Side-chain substitutions in a minibinder against a DUF3253 protein

The starting design was a 92-residue helical minibinder, modelled against a DUF3253 domain-containing protein from Vineibacter terrae. The target sequence may represent just one domain of that protein.

Target: MDLLKAAATILAEVYRLARGSTKRTIGVQSVLDATGIDAVAAEAAIDLLVRQNLVIATNTPAHSVRLTAEGWKVANSRPTEESPKRRIRR

Starting design: SEEEEEEEEARVLRLFRTFVKYLQRKRARLAKKDPEFAAFLTRMLRIFKRLAAAGEWEALLRLMLKVAFNIVAYDREEEEEEEEEERRRRRQ

This is the structural model for those sequences.
Amino acid sequence: MDLLKAAATILAEVYRLARGSTKRTIGVQSVLDATGIDAVAAEAAIDLLVRQNLVIATNTPAHSVRLTAEGWKVANSRPTEESPKRRIRR
Amino acid sequence: SEEEEEEEEARVLRLFRTFVKYLQRKRARLAKKDPEFAAFLTRMLRIFKRLAAAGEWEALLRLMLKVAFNIVAYDREEEEEEEEEERRRRRQ
Repeated sequence: MDLLKAAATILAEVYRLARGSTKRTIGVQSVLDATGIDAVAAEAAIDLLVRQNLVIATNTPAHSVRLTAEGWKVANSRPTEESPKRRIRR
Repeated sequence: SEEEEEEEEARVLRLFRTFVKYLQRKRARLAKKDPEFAAFLTRMLRIFKRLAAAGEWEALLRLMLKVAFNIVAYDREEEEEEEEEERRRRRQ
């Protein structure tokens, strides 16, 4: 599995389990159970998300995570909502 | 340090190469089925190349993650539609 796809999948699942909250802590095991991603791949993907400031992990290796504001923004974007609309119309 | 920066650049470049191959394959599968999403992927690939050429590694990595998330969302919607169609057929 591509690391970027794994990270995106984990971020999406964290967002879903947290119900969009940046204050709800999600157990990593719950994410593994929901996604089927193996623990080694998930560890690398979560590390990428932490380094990108999209989640905050509570331990090393991570036992739980929660969204940051930036992680919420990425997870809340959609192709149609994030279409680069320009400022043609004032 | 300079060594840490070079390692991060190399790491982002490896991710970029792998993700570009993935996007090219995904785009090829979507060309007839969903030409608008395929065109979106083509546009993202052009932007990725510009960012890589400009050495904008942080921006490149962030955009790749966002595109990966869009693909995950797209795939989940496709899966849900397929499951709905199967349920309808099984009721008949």

All the structures and binding outcomes here were computed, and none was measured. Below, target residues are labelled as such, and all others belong to the binder.

Helix 3 made most of the starting contacts. L61, M64, L65 and A68 covered a patch formed by target L4, L48 and Q52. Farther along, F69 lay against target A12 and A75, N70 against target P79, and V72 against target A8 and T9. R62 and R76 formed salt bridges with target E70 and E13, respectively. From helix 1, L15 and F19 reached target L3 and L4, while R11 sat near target R51. This design served as the first running best.

1. F19H replaced a helix 1 phenylalanine that rested on target L4. The variant ranked about level with the start and was not kept. Histidine preserved the contact and added a hydrogen bond to target D2, perhaps offsetting the loss of a more hydrophobic ring.

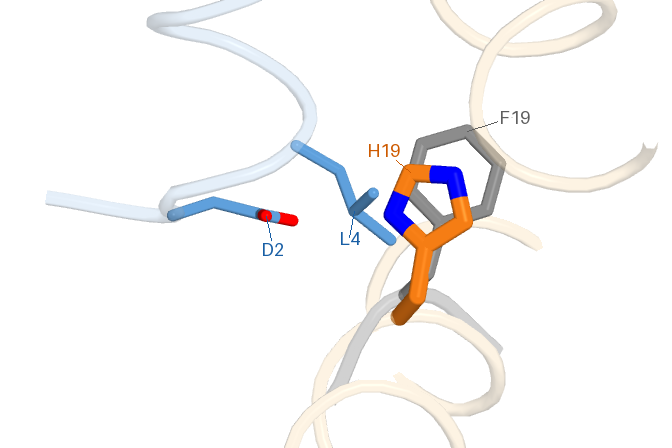
F19H near target D2 and L4, with the old side chain in gray, the new one in orange and target residues in blue. The close-ups each come from a single predicted structure, whose polar contacts are dashed; the discussion ignores those that don't recur across predictions.

2. R11A removed a positive charge in helix 1 that lay close to the like charge of target R51. Predicted affinity was essentially unchanged, and the start remained the running best. Alanine made no lasting contact, and elsewhere R76 came near target R16. The original repulsion may have cost little.

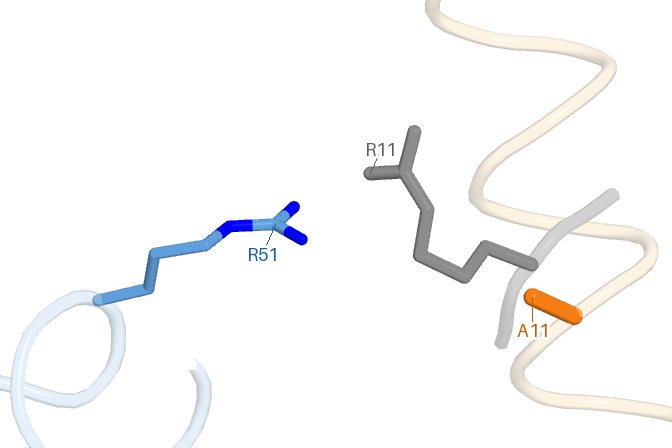
R11A and target R51.

3. L65M changed a helix 3 leucine lying against target L4 and Q52. The prediction came out about even, so leucine stayed. Methionine touched target L4, A7 and L48, suggesting that a flexible hydrophobic chain of similar size could fill this space equally well.

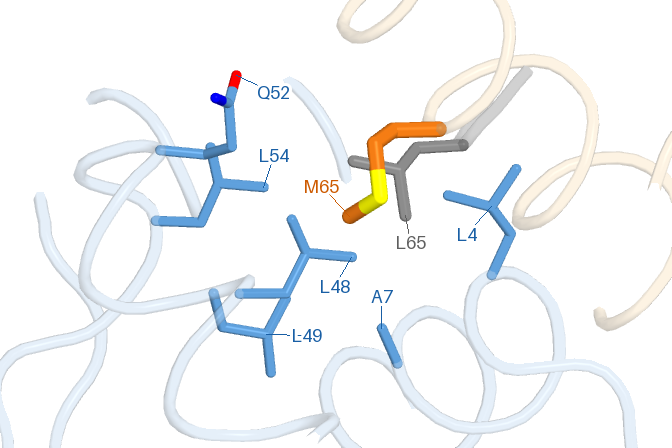
L65M among target L4, A7, L48, L49, Q52 and L54.

4. M64L altered the neighboring residue, which touched target L4. It too left the ranking about where it was and was set aside. Leucine held the same contact, while the binder shifted and L65 reached target L48. Either hydrophobic side chain appeared adequate.

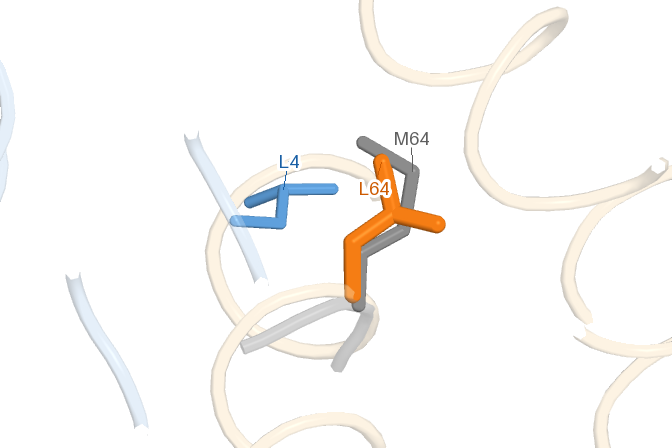
M64L beside target L4.

5. F19G, R43E and F69P came together. F19 had covered target L4, R43 in helix 2 had grazed target P84, and F69 had lain on target A12 and A75. The variant ranked far lower, and no reliable bound arrangement emerged. Two contacting rings were gone, and both glycine and proline tend to destabilize helices, so packing and fold may both have suffered.

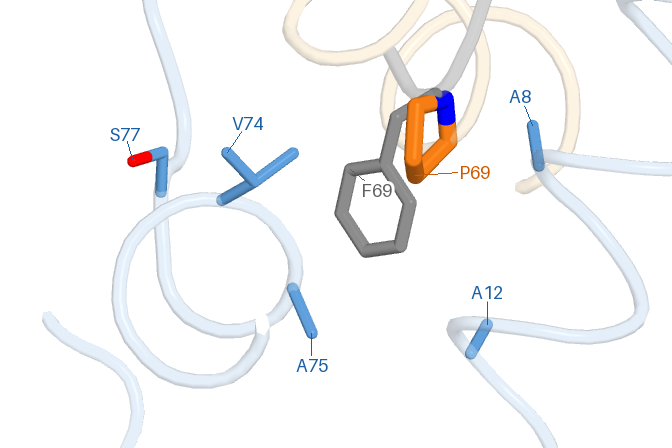
F69P with target A8, A12, V74, A75 and S77.

6. R11K, F40Y and N70F were combined. R11 had been near target R51, F40 in helix 2 had no stable contact, and N70 had touched target P79. Predicted affinity rose, and this variant became the running best, carrying all three substitutions forward. F70 spread across target S77, R78 and P79, while K11 and Y40 made no steady contact. The binder also shifted, letting E58 hydrogen-bond to target Q52 and R76 rest on target A12, though near target R16. A broad ring covering the loop was a plausible source of the gain, but it was not tested alone.

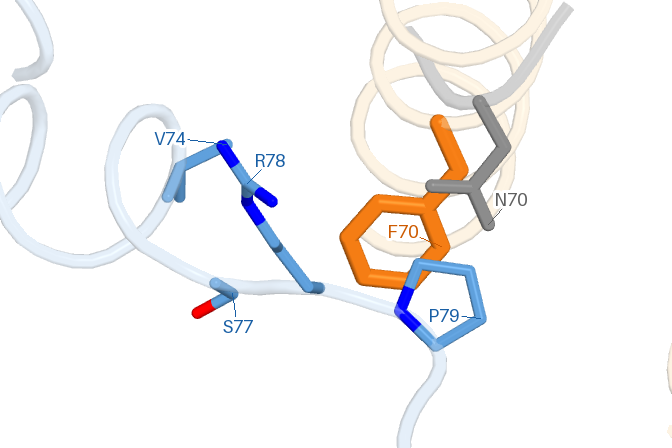
N70F with target V74, S77, R78 and P79.

7. E36F and R43Y in helix 2 accompanied V72A in helix 3. E36 had no regular partner, R43 had brushed target E82, and V72 had sat on target A8. The variant came out behind the running best in the prediction. F36 and Y43 reached target K85 and P84, respectively, but A72 lost its contact, and R76 let go of target A12 and E13. Contacts with the target's tail apparently could not make up for a looser hold on its first helix.

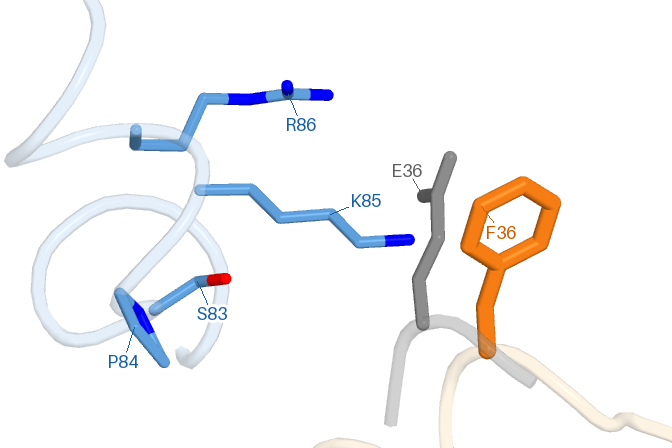
E36F with target S83, P84, K85 and R86.

8. E8K, R62Q and L65F changed one residue in helix 1 and two in helix 3. E8 had formed a salt bridge with target R51, and R62 another with target E70, plus a hydrogen bond to the backbone of target Q52. L65 had nestled among target L4, A7, L48, Q52 and L54. Predicted affinity fell. K8 and Q62 found no steady partners, while F65 reached toward target L11, L49 and V74. The binder moved, breaking the bond between E58 and target Q52. The lost polar links may have outweighed the wider packing, or the ring may have been too bulky.

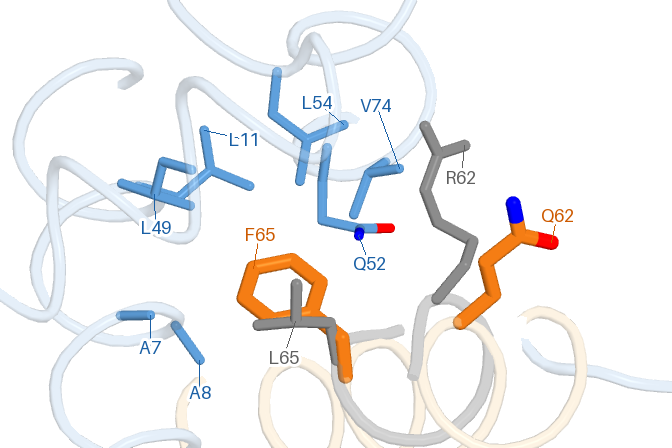
L65F and R62Q with target A7, A8, L11, L49, Q52, L54 and V74.

9. L15F, E36L and R76W were tried next. L15 had touched target L3, E36 had been free, and R76 had lain on target A12, paired with target E13 despite nearby target R16. The variant ranked far below the running best. F15 contacted target L3 and L4, L36 skimmed target P84, and W76 leaned on target R16. Losing the salt bridge was a likely contributor, although the other substitutions may have shared the cost.

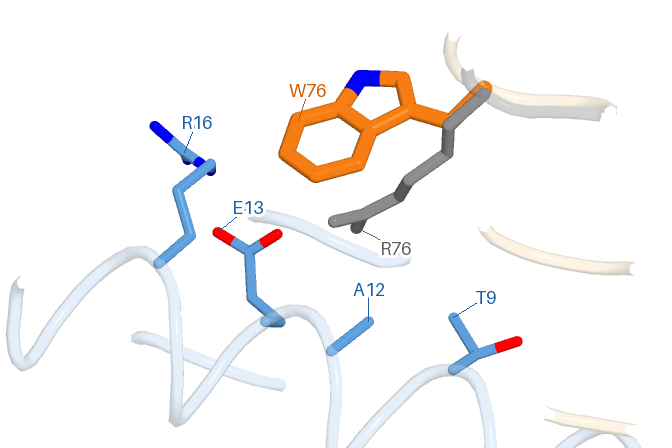
R76W with target T9, A12, E13 and R16.

10. F19M, R62L and F69A replaced three interface residues. F19 had touched target L4, R62 had bonded to target Q52 and E70, and F69 had fitted among target L11, A12, V74 and A75. Predicted affinity fell sharply. M19 still met target L4, but L62 only grazed target Q52 and A69 only grazed target A8. Vacating a hydrophobic pocket while removing polar anchors probably accounted for the drop.

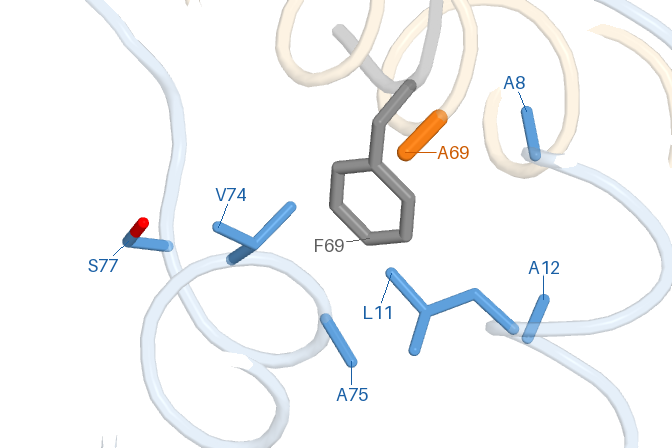
F69A with target A8, L11, A12, V74, A75 and S77.

11. F69Y added a hydroxyl to the ring that sat among target L11, A12, V74 and A75. The variant ranked higher and became the running best. Tyrosine kept that packing and formed a hydrogen bond to the backbone of target A75. As the only substitution, it could be credited with the gain, most likely because its hydroxyl found a partner without displacing the ring.

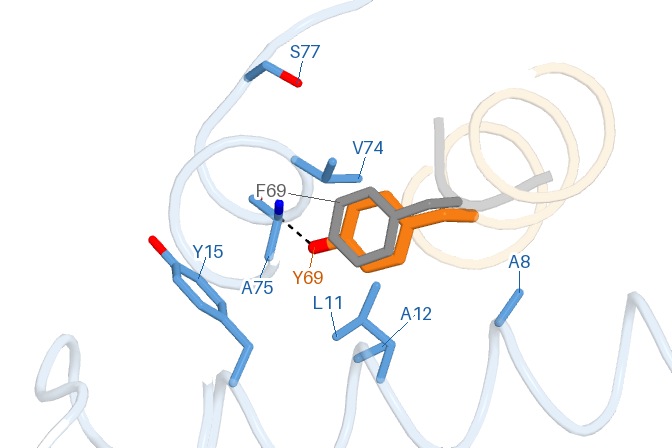
F69Y with target A8, L11, A12, Y15, V74, A75 and S77.

12. E36F in helix 2 joined A73V and R87P in helix 3, all at positions without steady target contact. Predicted affinity held about level, and none was kept. The new residues also stayed clear of the target. Y69 lost touch with target V74, V72 with target T9 and R76 with target A12, at no evident cost.

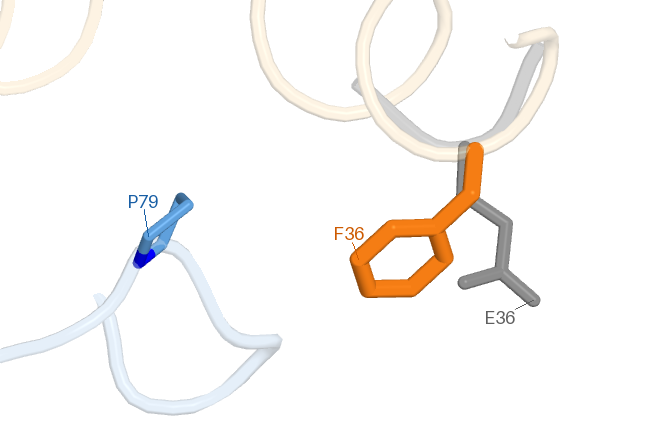
E36F and target P79.

13. E36F was then tested alone, replacing the unengaged glutamate. It roughly tied with the running best and was not adopted. The ring only brushed target P79 and E81, probably burying too little surface to matter.

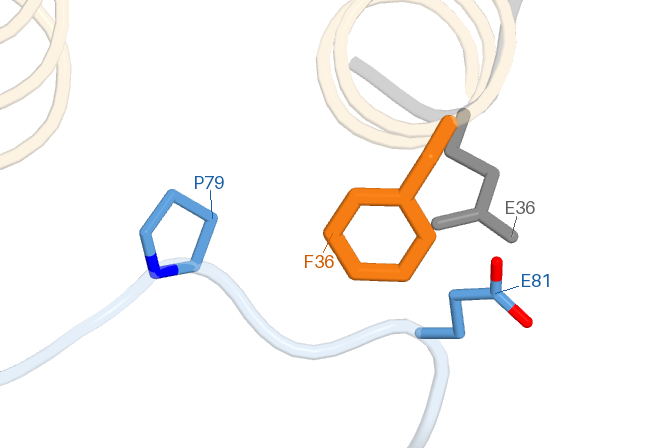
E36F with target P79 and E81.

14. A73V, also alone, enlarged an alanine that had no lasting contact. The ranking hardly moved, so alanine remained. Valine grazed target A12 and L65 gained target A8, while E58 lost its salt bridge to target R51 and Y69 its contact with target V74. These changes may have balanced out.

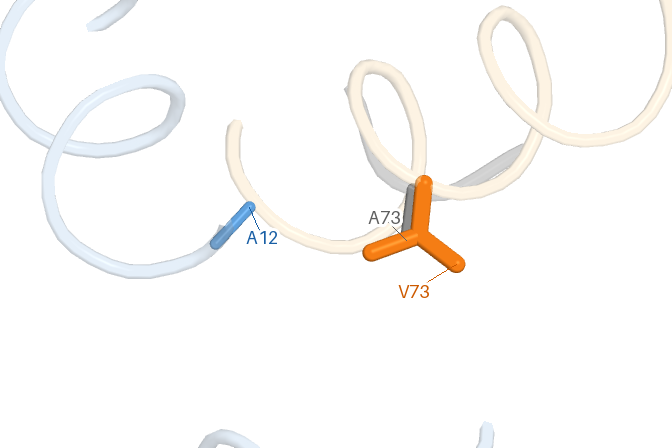
A73V and target A12.

15. R43K, K66S and R76F changed three positively charged residues. R43 had no steady partner, K66 in helix 3 had brushed target V74 and S77, and R76 had engaged target A12 and E13. The variant ranked lower. In a shifted pose, K43 skimmed target E81 and S66 met target P79, but F76 held no contact, and the salt bridge from E58 to target R51 was lost. As in variant 9, a ring at position 76 could not pair with target E13, which may have contributed.

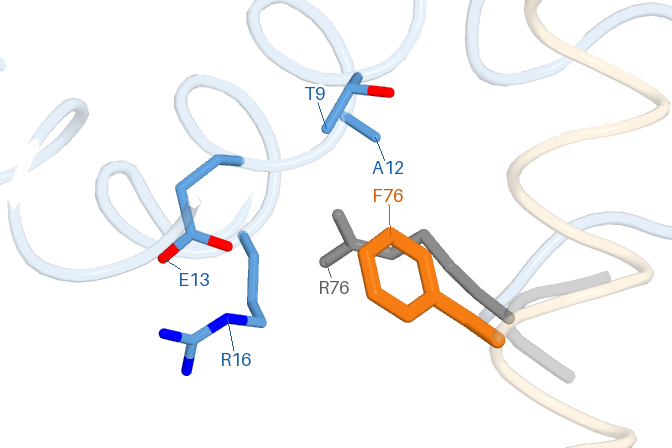
R76F with target T9, A12, E13 and R16.

16. Y74N replaced a helix 3 tyrosine with no regular target contact. Predicted affinity fell. Asparagine barely reached target R86, but the binder moved, separating F37 from target P79, E58 from target R51, and R62 from its packing against target Q52, while other contacts formed. Direct contacts at position 74 did not explain the result. Tyrosine may have supported the binder's own fold, and asparagine is a poor helix former.

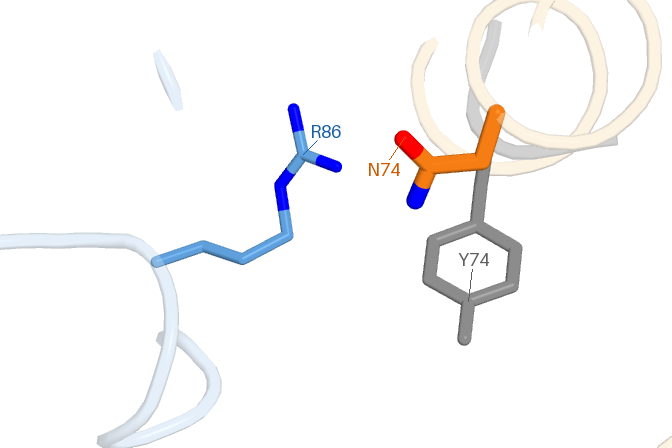
Y74N and target R86.

17. R43Y, K66E and F70L were made together. R43 had been unengaged, K66 had lightly touched target V74 and S77, and F70 had covered target S77, R78 and P79. The variant came out about even in the prediction and was not carried forward. The pose shifted, with L70 on target R78, Y43 grazing target R90 and E66 grazing target V74. In this combination at least, a smaller hydrophobic residue seemed able to stand in for the ring.

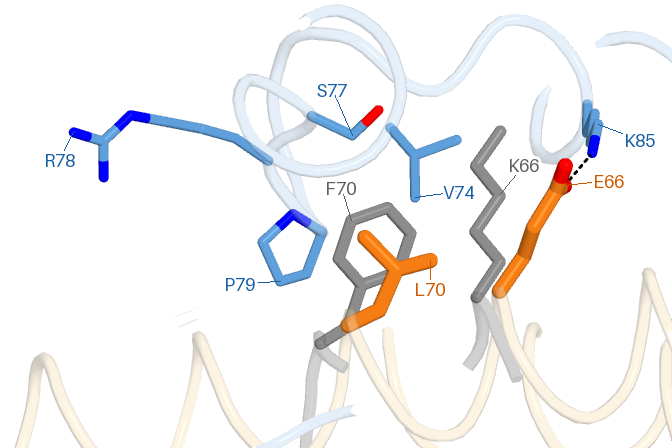
F70L and K66E with target V74, S77, R78, P79 and K85.

18. T18K in helix 1 was combined with A68Y and F70N. T18 had brushed target D2, A68 had sat against target L4, and F70 had spanned target S77 to P79. The variant came out far behind in the prediction. K18 made no steady contact, and N70 retained only target P79. Y68 touched target L4, K5 and A8, while L65 lost target L4, L48 and Q52 and gained target A8. The large ring may have pried L65 from its seat just as coverage of the loop shrank.

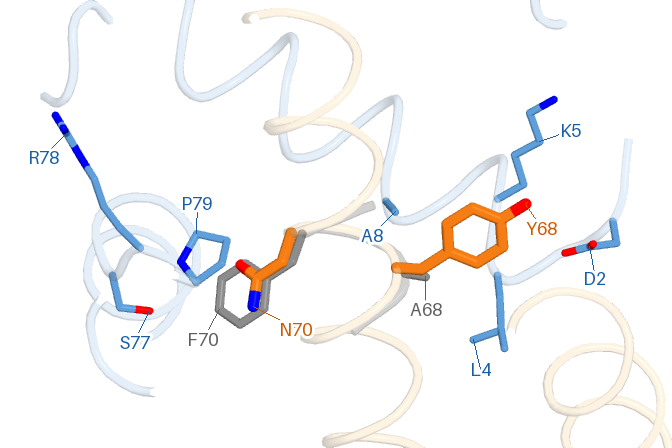
F70N and A68Y with target D2, L4, K5, A8, S77, R78 and P79.

19. E8Y, Y69T and V72Y were introduced together. E8 had paired with target R51, Y69 had filled its pocket and bonded to target A75, and V72 had rested on target A8 and T9. The variant ranked lower than the running best. The binder shifted, with Y8 hydrogen-bonding to target R51 and Q52, and Y72 to target E13, but T69 touched only target A12. The new bonds apparently did not compensate for the vacated pocket and lost salt bridge.

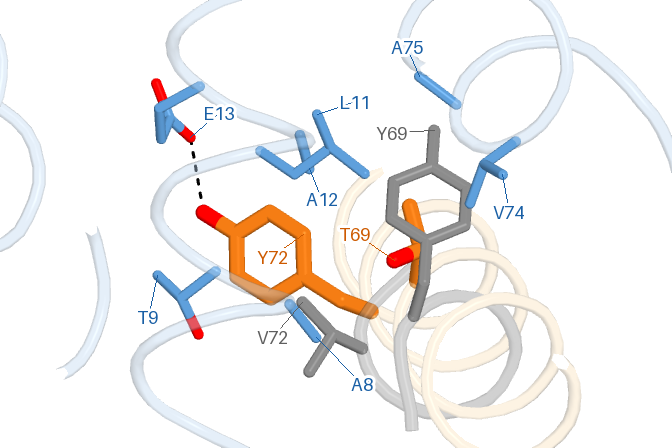
Y69T and V72Y with target A8, T9, L11, A12, E13, V74 and A75.

The overall best was variant 11, carrying R11K, F40Y, F69Y and N70F. It ranked far higher than the starting design, and its interface was predicted with confidence.

Final design: SEEEEEEEEAKVLRLFRTFVKYLQRKRARLAKKDPEFAAYLTRMLRIFKRLAAAGEWEALLRLMLKVAYFIVAYDREEEEEEEEEERRRRRQ

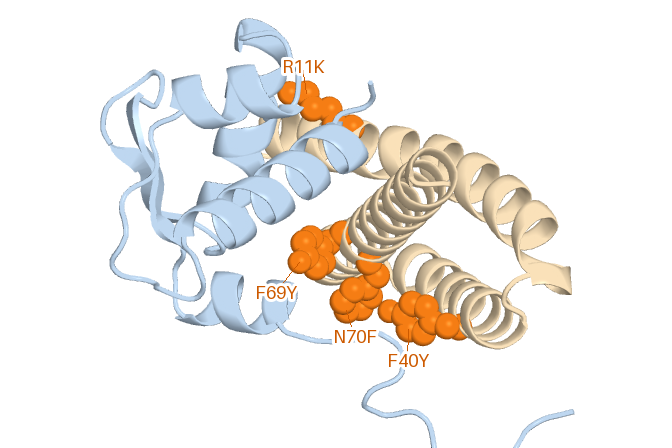
The final complex, with the target in pale blue, the binder in pale orange and side chains that differ from the start as orange spheres.

For this target, the predictions favored a hydrophobic face on helix 3 flanked by charged anchors. The clearest preference was tyrosine at position 69, packed among target L11, A12, V74 and A75 and bonded to the backbone of the last. Leucine or methionine suited positions 64 and 65 near target L4, with L15, F19 and L61 completing that patch. Less directly, the results favored a small residue at 68, valine at 72, and phenylalanine, or perhaps leucine, at 70 against the target's S77 to P79 loop.

The predictions also favored keeping E8, R62 and R76 opposite target R51, E70 and E13, respectively, though these were only ever replaced alongside other residues. Tyrosine at 74 was preferred to asparagine despite its lack of steady target contact. The changes to avoid, judging mostly from combined substitutions, were shrinking residue 69, crowding positions 65 and 68 with rings, giving up those salt bridges, and putting helix breakers in the interface. Extra hydrophobic contacts with the target's tail brought no predicted benefit.